# Mutating a minibinder against a Corynebacterium alpha/beta hydrolase

The target was an alpha/beta hydrolase fold-3 domain-containing protein from Corynebacterium.

Target sequence: MDVARPKWRPVDIEELSCSFEDQAFRARVITPRGDGAPAEPRPVVMWIHGGGHLLGGPAMHDPQTSLIASELGAIVIAPRYHKSTQKPFPADLEECYAALRWMQENGELLGADTSRIAVAGDSAGGGLAAGLAQRTVDEDHPIRALGLVYPMLDHRTIVKEGAVGQFICPPNLNRGAWDMYLGKDHLGTPLPPYASPATRSDHSGMPPTWIGVGDIDLFHDESVAFATALQDAGVETTLDVYAGAYHGFDQVRPRAPQSRRMLGDLIEHLGSHL

Starting binder sequence: GLEKVIREADQIIDDGLASPLAKKQSEAEFTSIVFMKALDLLDKNPDLSHDIMDDLQENTFDKIQRRFREHMQ

The two are predicted to dock like this:
């Protein structure tokens, strides 16, 4: 289903600074408003932005998070996590986890239905979303759904070659991002949990998961492998592959039909489980 | 406003082209780095309308590629 590019969505946007169990976090909160907005309590989508763990912030996705909020009648919470240039793994995961747990325990203060929370993210934020979901399974704090947009899942992808035809995020940049995030010796060292979600052997208990990825994206093969591993573990899994799409195509050409289709497919998945 | 953000995006492109790394980078590497920095500007300018944000993304991407190709001639 193609989603029309919004001209403007009726939402309120605010910044939240809180802590959960002594872990401080900041987040951008997008709430539906105006005529037709569903009454409280509302479902929640946590949106975790990408940027190689190196750059970016939640406001760069305001068009997409506002559409998610208005289409689903959902509160969107988008963590403003520390980047690898400031703090390496696990700082960003700890901040996202604190924000999620705060919503699960205190979200009624924002008008949230705390039993209806999904997590989604793009690129590095997709990897964070997947790792976060793994942690919620381990610690028995379940979420309703997971949405992964061309996710950066596997630190071992740094050995992949063929940058010709990879329009955005060529292998050398991916290698640099992982090195900054995990340290230069990460291939030879056992990793802490959640750092490279694709390396986990047991995915049982993961929430219903949607994965979207272009077939010429550096992360295509690891996304297919992750979807397969989830399916093998009995997880309800949808994989949508977008022919001819390169990494970040929806950010380069947000009005393109394929960009609108991917966002619509994600929204449909989230809505069916919230 | 908008003129300020366009000027800042142009500066990011200028800084990228002035770097000694530019001559060692492929078009994909240069474009990826500089575009990511430009996206970071959107986070720092949250009052822009969504149509303007979309326009900035497309126009900046095209400008990065054009400026890099011209620089490498």

All structures and binding effects described here were computed, not measured.

## 1. M53→W, D54→E

When it came to M53→W and D54→E, predicted binding got worse. The larger W53 kept methionine's contacts with target M60 and P63 and added A59 and D62. Binder position 54 traded its salt bridge with target R5 for one with R255. These contacts did not clearly explain the loss, and the starting design remained the running best.

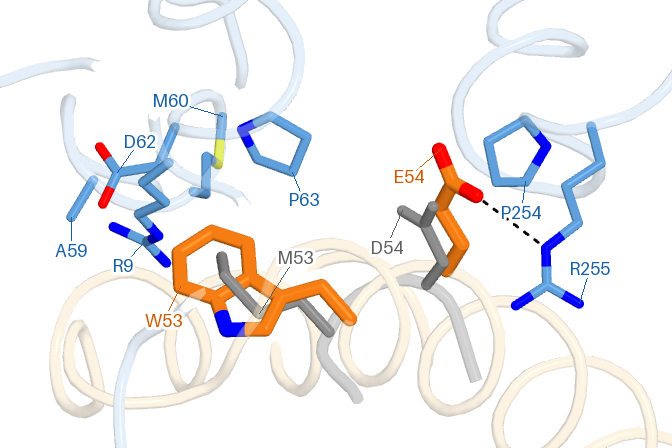
M53→W and D54→E, with old side chains in gray, new ones in orange and target residues, including M60, P63 and R255, in blue. Throughout, dashed lines are the polar contacts of just the one model drawn; the discussion ignores those that don't recur across predictions.

## 2. A28→I, T31→I, S32→F, D55→N

The A28→I, T31→I, S32→F and D55→N variant lost a great deal of predicted affinity and could not be placed reliably on the target. Previously, binder A28 had rested against target F167 and P170, S32 had hydrogen-bonded to the target's C169 backbone, and D55 had paired with target R255. Crowding, lost polar bonds or both may have been responsible.

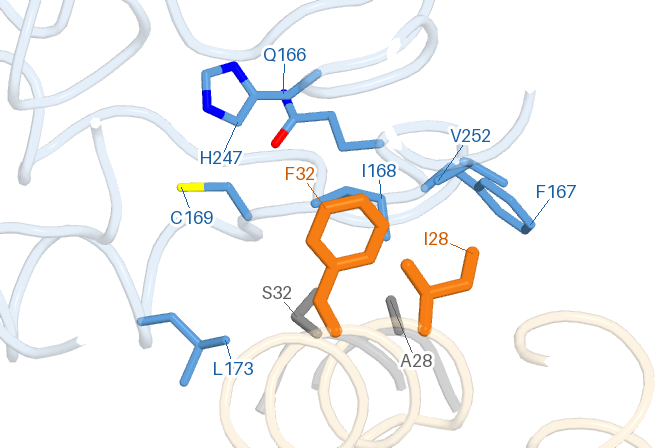
A28→I and S32→F laid onto the earlier pose, near target F167, I168 and C169.

## 3. Q65→Y

Following Q65→Y, the target was predicted to be bound far worse than by the running best. Binder Q65 had only grazed target F167, yet tyrosine left the complex without a dependable arrangement. So faint a contact did not explain so large an effect.

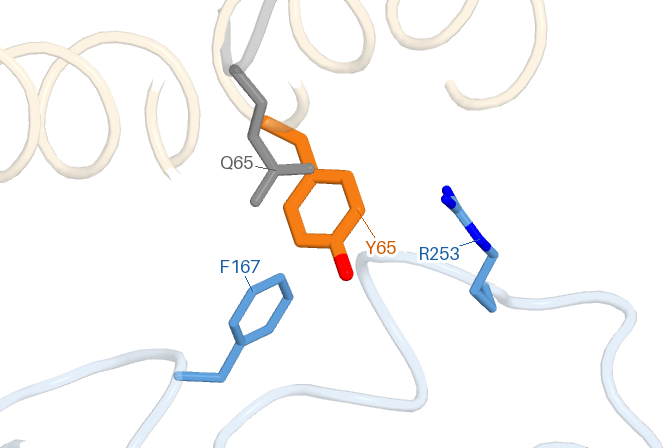
Q65→Y laid onto the earlier pose, with target F167 and R253.

## 4. K37→R, D54→Y

Compared with the running best, the binder carrying K37→R and D54→Y showed a gain in predicted affinity. R37, like the lysine, only brushed target L55. Y54 gave up the salt bridge to target R5, kept P254 and added P63 and R255. Aromatic rings sit well against prolines, a plausible benefit, although neither mutation was tested alone. Both were carried forward.

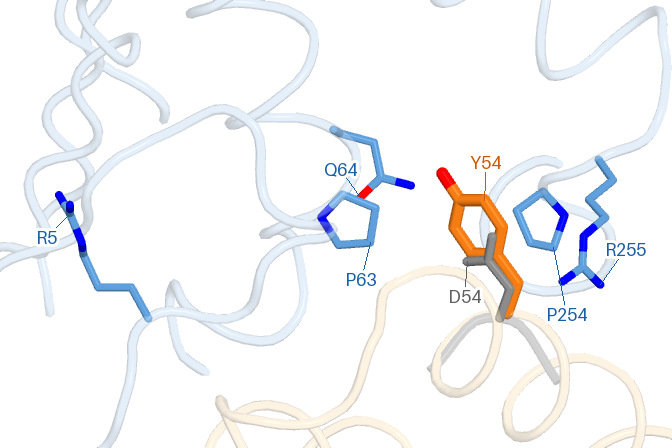
D54→Y with target R5, P63, P254 and R255.

## 5. I33→E, L42→V, M53→I, F61→I

With I33→E, L42→V, M53→I and F61→I, the binder's modelled grip was looser than before. E33 hardly reached target L173, where isoleucine had nestled. V42 still met target M60, but I53 no longer did, and I61 exchanged target I168 for F167. Binder Q57 also lost its hydrogen bond to the target's Q251 backbone. Thinner hydrophobic coverage may have outweighed the contacts gained elsewhere.

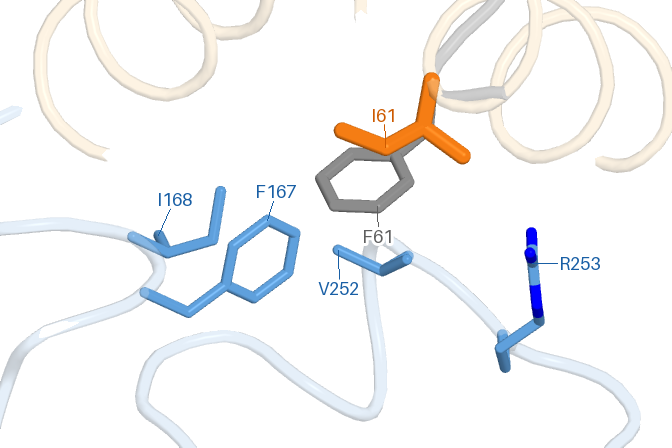
F61→I with target F167, I168 and V252.

## 6. R37→Q, D43→T, M53→G, Q57→A

As for R37→Q, D43→T, M53→G and Q57→A, computed binding got worse, and the binder settled in a different pose. D43's salt bridge to target R80, M53's contacts with target M60 and P63, and Q57's bond to target Q251 all disappeared. T43 now lay against target G176. Removing several anchors together probably let the binder shift.

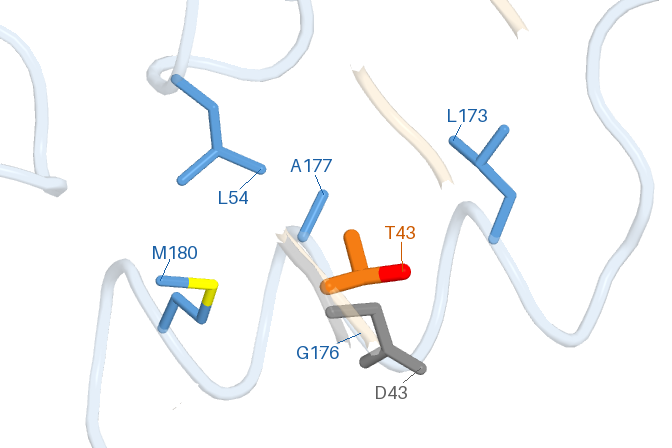
D43→T near target L173, G176 and A177, with the old binder laid onto the new pose.

## 7. D43→I, L48→F, H50→Y, E58→W

The D43→I, L48→F, H50→Y and E58→W variant lost predicted affinity heavily, and no trustworthy complex emerged. Isoleucine and tryptophan could not replace the salt bridges from binder D43 and E58 to target R80 and R255. That was a possible cause, though it could not be separated from the new rings at binder positions 48 and 50.

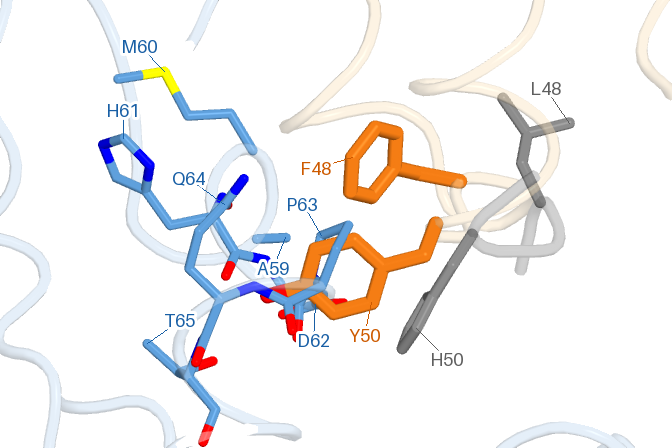
H50→Y and L48→F laid onto the earlier pose, near target M60, D62 and P63.

## 8. H50→F

Following H50→F, the target was predicted to be bound better than by the running best. Histidine had touched target W8 and P63, and phenylalanine kept both while reaching R9, D62 and S66. Because this mutation stood alone, the gain belonged to it, probably because a nonpolar ring suited the tryptophan and proline surface. F50 was carried forward.

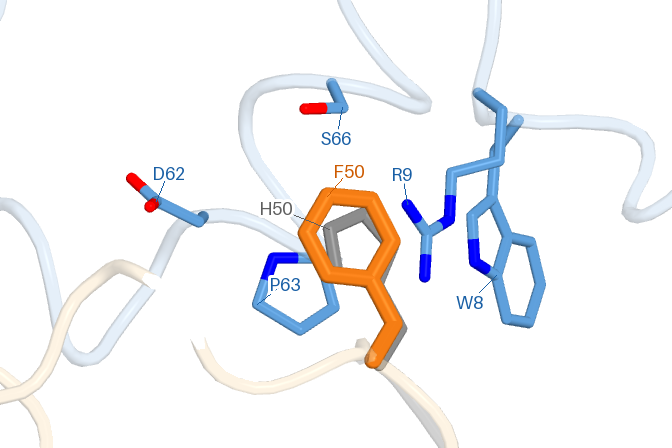
H50→F with target W8, R9, D62, P63 and S66.

## 9. D40→E, D62→L

Compared with the running best, the binder carrying D40→E and D62→L showed essentially no change in predicted affinity. The longer E40 kept the hydrogen bond to the target's G56 backbone and also leaned on L55 and G56. Binder L62 lost the salt bridge to target R253. The effects may have cancelled or each been small, and neither mutation was kept.

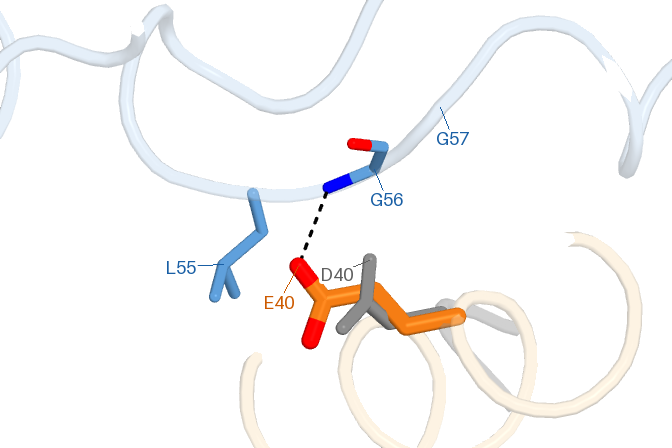
D40→E with target L55, G56 and G57.

## 10. F35→M, E58→R

With F35→M and E58→R, the modelled grip was far looser than before, and the binder's placement became uncertain. Binder F35 had covered target Q251 and V252, while E58 had paired with target R255. An arginine facing target R253 and R255 could have been repelled, and losing the aromatic ring may also have mattered.

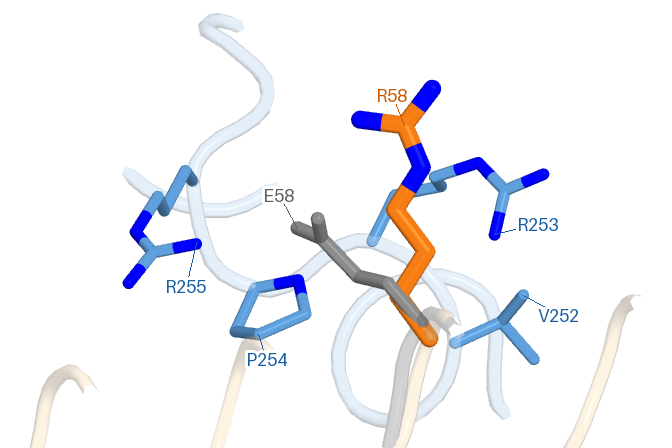
E58→R laid onto the earlier pose, near target R253, P254 and R255.

## 11. E29→M

When it came to E29→M, predicted binding stayed about where it was. Methionine kept the contact with target P170 and replaced the hydrogen bond to N172 with packing against N172 and L173. This looked like an even trade, and E29 was retained.

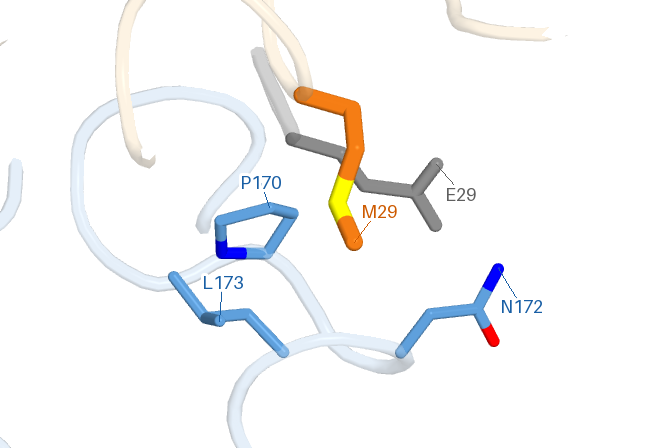
E29→M with target P170, N172 and L173.

## 12. S32→R, L42→K, F50→L, D62→W

The S32→R, L42→K, F50→L and D62→W variant lost much of its predicted affinity and found no convincing position on the target. Arginine replaced the small serine bonded to target C169, lysine brought charge to a contact with target M60, and leucine removed the ring beside target W8. Tryptophan removed the acid paired with target R253. Any of these could have contributed.

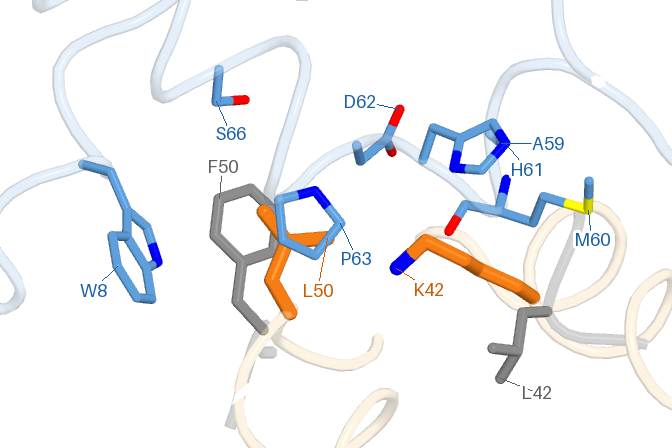
F50→L and L42→K laid onto the earlier pose, near target W8, M60 and P63.

## 13. L42→V, P46→W

Following L42→V and P46→W, the target was predicted to be bound far worse than by the running best. V42 touched target A59 as well as M60, and W46, in a binder loop, lay against target I13 and R28. Elsewhere, binder D51 lost its bonds to target R255, and binder A28 lost target Q166. Replacing a rigid proline or shortening the leucine may have disturbed the wider fit despite the added local contacts.

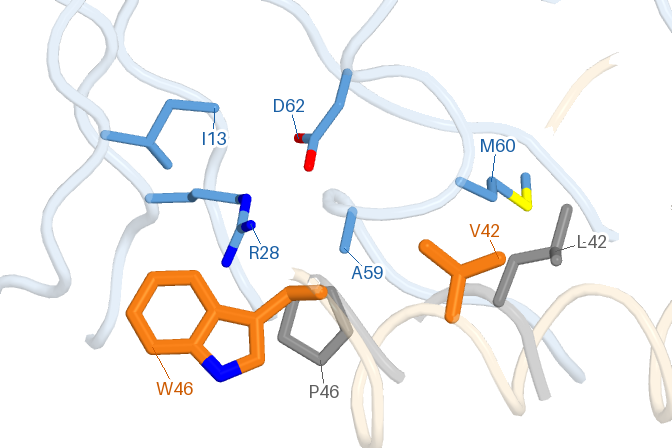
P46→W and L42→V with target I13, R28, A59 and M60.

## 14. T31→M, F35→W, M36→L, E58→W

Compared with the running best, the binder carrying T31→M, F35→W, M36→L and E58→W showed a large loss of predicted affinity. M31 stayed peripheral, and L36 preserved the contacts with target G51 and L55. W35 lost target Q251, as did binder Q57, while W58 lost target P254 and the salt bridge to R255. A poorer fit along this stretch of the target was a likely explanation.

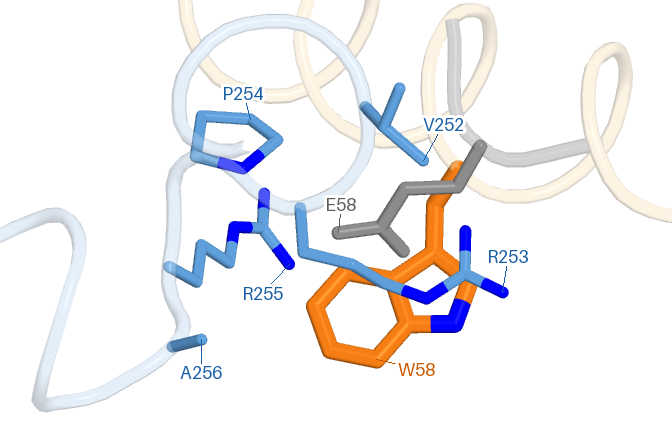
E58→W with target R253, P254 and R255.

## 15. D51→Y, Q65→F

With D51→Y and Q65→F, the computed grip was much looser than before, with no reliable bound structure. Tyrosine could not supply D51's salt bridge to target R255. The result also echoed design 3, where an aromatic ring at binder position 65 was damaging by itself, so the cost of D51→Y remained unknown.

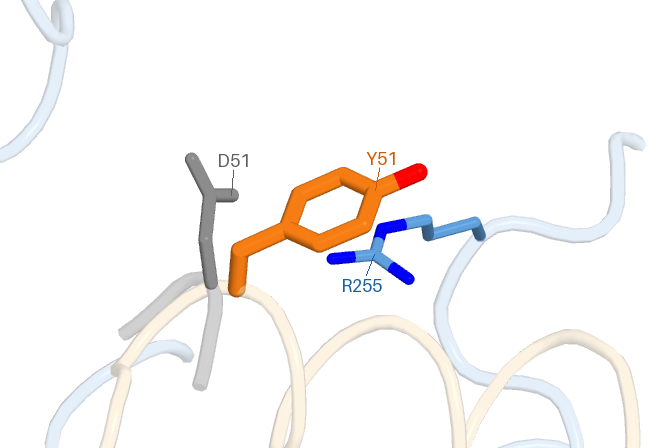
D51→Y laid onto the earlier pose, with target R255.

## 16. L39→V, E58→D

As for L39→V and E58→D, predicted binding got worse. V39 settled against target M60, which leucine had only skimmed. The shorter D58 bonded to target R253 but no longer reached P254 or R255. This suggested that length mattered as well as charge, although the mutations were not separated.

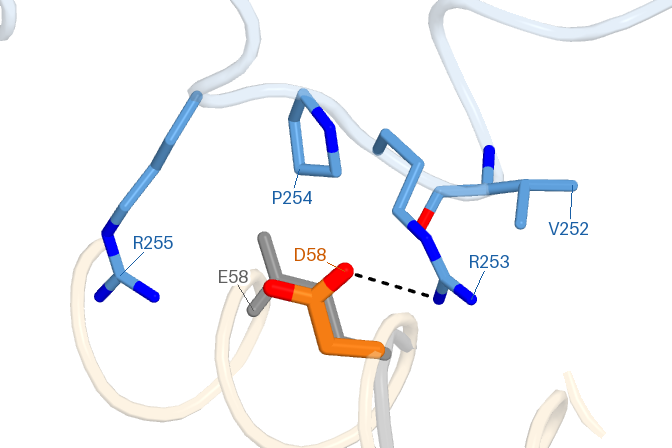
E58→D with target R253, P254 and R255.

## 17. A18→N, M36→L, R37→K, Q57→R

The A18→N, M36→L, R37→K and Q57→R variant gained predicted affinity and became the running best. N18 made no lasting contact, and L36 and K37 matched their predecessors' contacts. R57 kept the hydrogen bond to the target's Q251 backbone, added bonds to the Q251 side chain and M60 backbone, and lay along Q251 and P254. Binder D40 also gained packing against target G56. Arginine's reach and hydrogen-bond donors offered a plausible explanation, but no design isolated it.

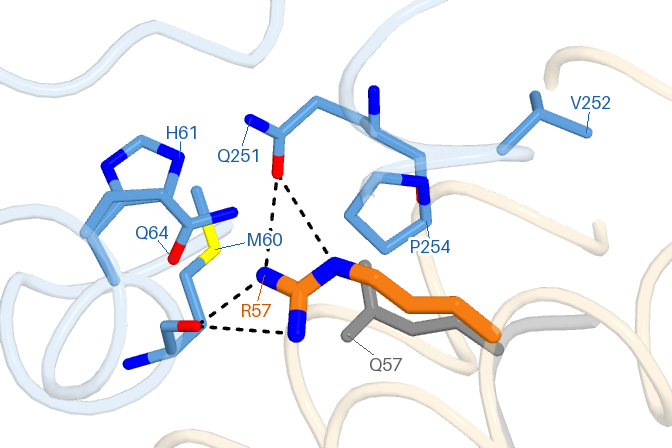
Q57→R with target M60, Q251 and P254.

## What the predictions favored

Design 17 was the best overall, with predicted binding far better than at the start. It carried A18→N, M36→L, H50→F, D54→Y and Q57→R, with position 37 back to lysine.

Final binder sequence: GLEKVIREADQIIDDGLNSPLAKKQSEAEFTSIVFLKALDLLDKNPDLSFDIMYDLRENTFDKIQRRFREHMQ

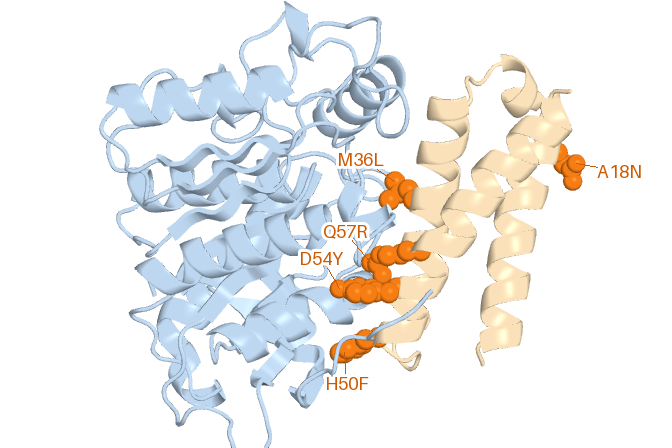
The final complex, with the target in pale blue, the binder in pale orange and side chains that differ from the start as orange spheres.

The binder's third and fourth helices carried the interface. On the fourth, the predictions favored phenylalanine at 50 against target W8 and P63, the only gain traced to a single mutation. Improved designs also placed tyrosine at 54 against target P63 and P254, and arginine at 57 linking target M60 and Q251. Binder M53 and F61 supplied hydrophobic contact, while acids at 51, 55, 58 and 62 faced the target loop bearing R253 and R255.

On the third helix, the favored binder kept small residues at 28 and 32, hydrophobic ones at 33, 35, 36 and 42, and acids at 40 and 43 that bonded to the target's backbone, with D43 also pairing with target R80. Binder position 29 accepted glutamate or methionine, and D40→E with D62→L was tolerated.

The predictions argued most directly against an aromatic ring at binder position 65. Designs that enlarged 28 or 32, replaced P46, or changed F35, L42, D43, M53 or E58 also fared worse, though always with other mutations present, so the evidence for preserving each was less direct.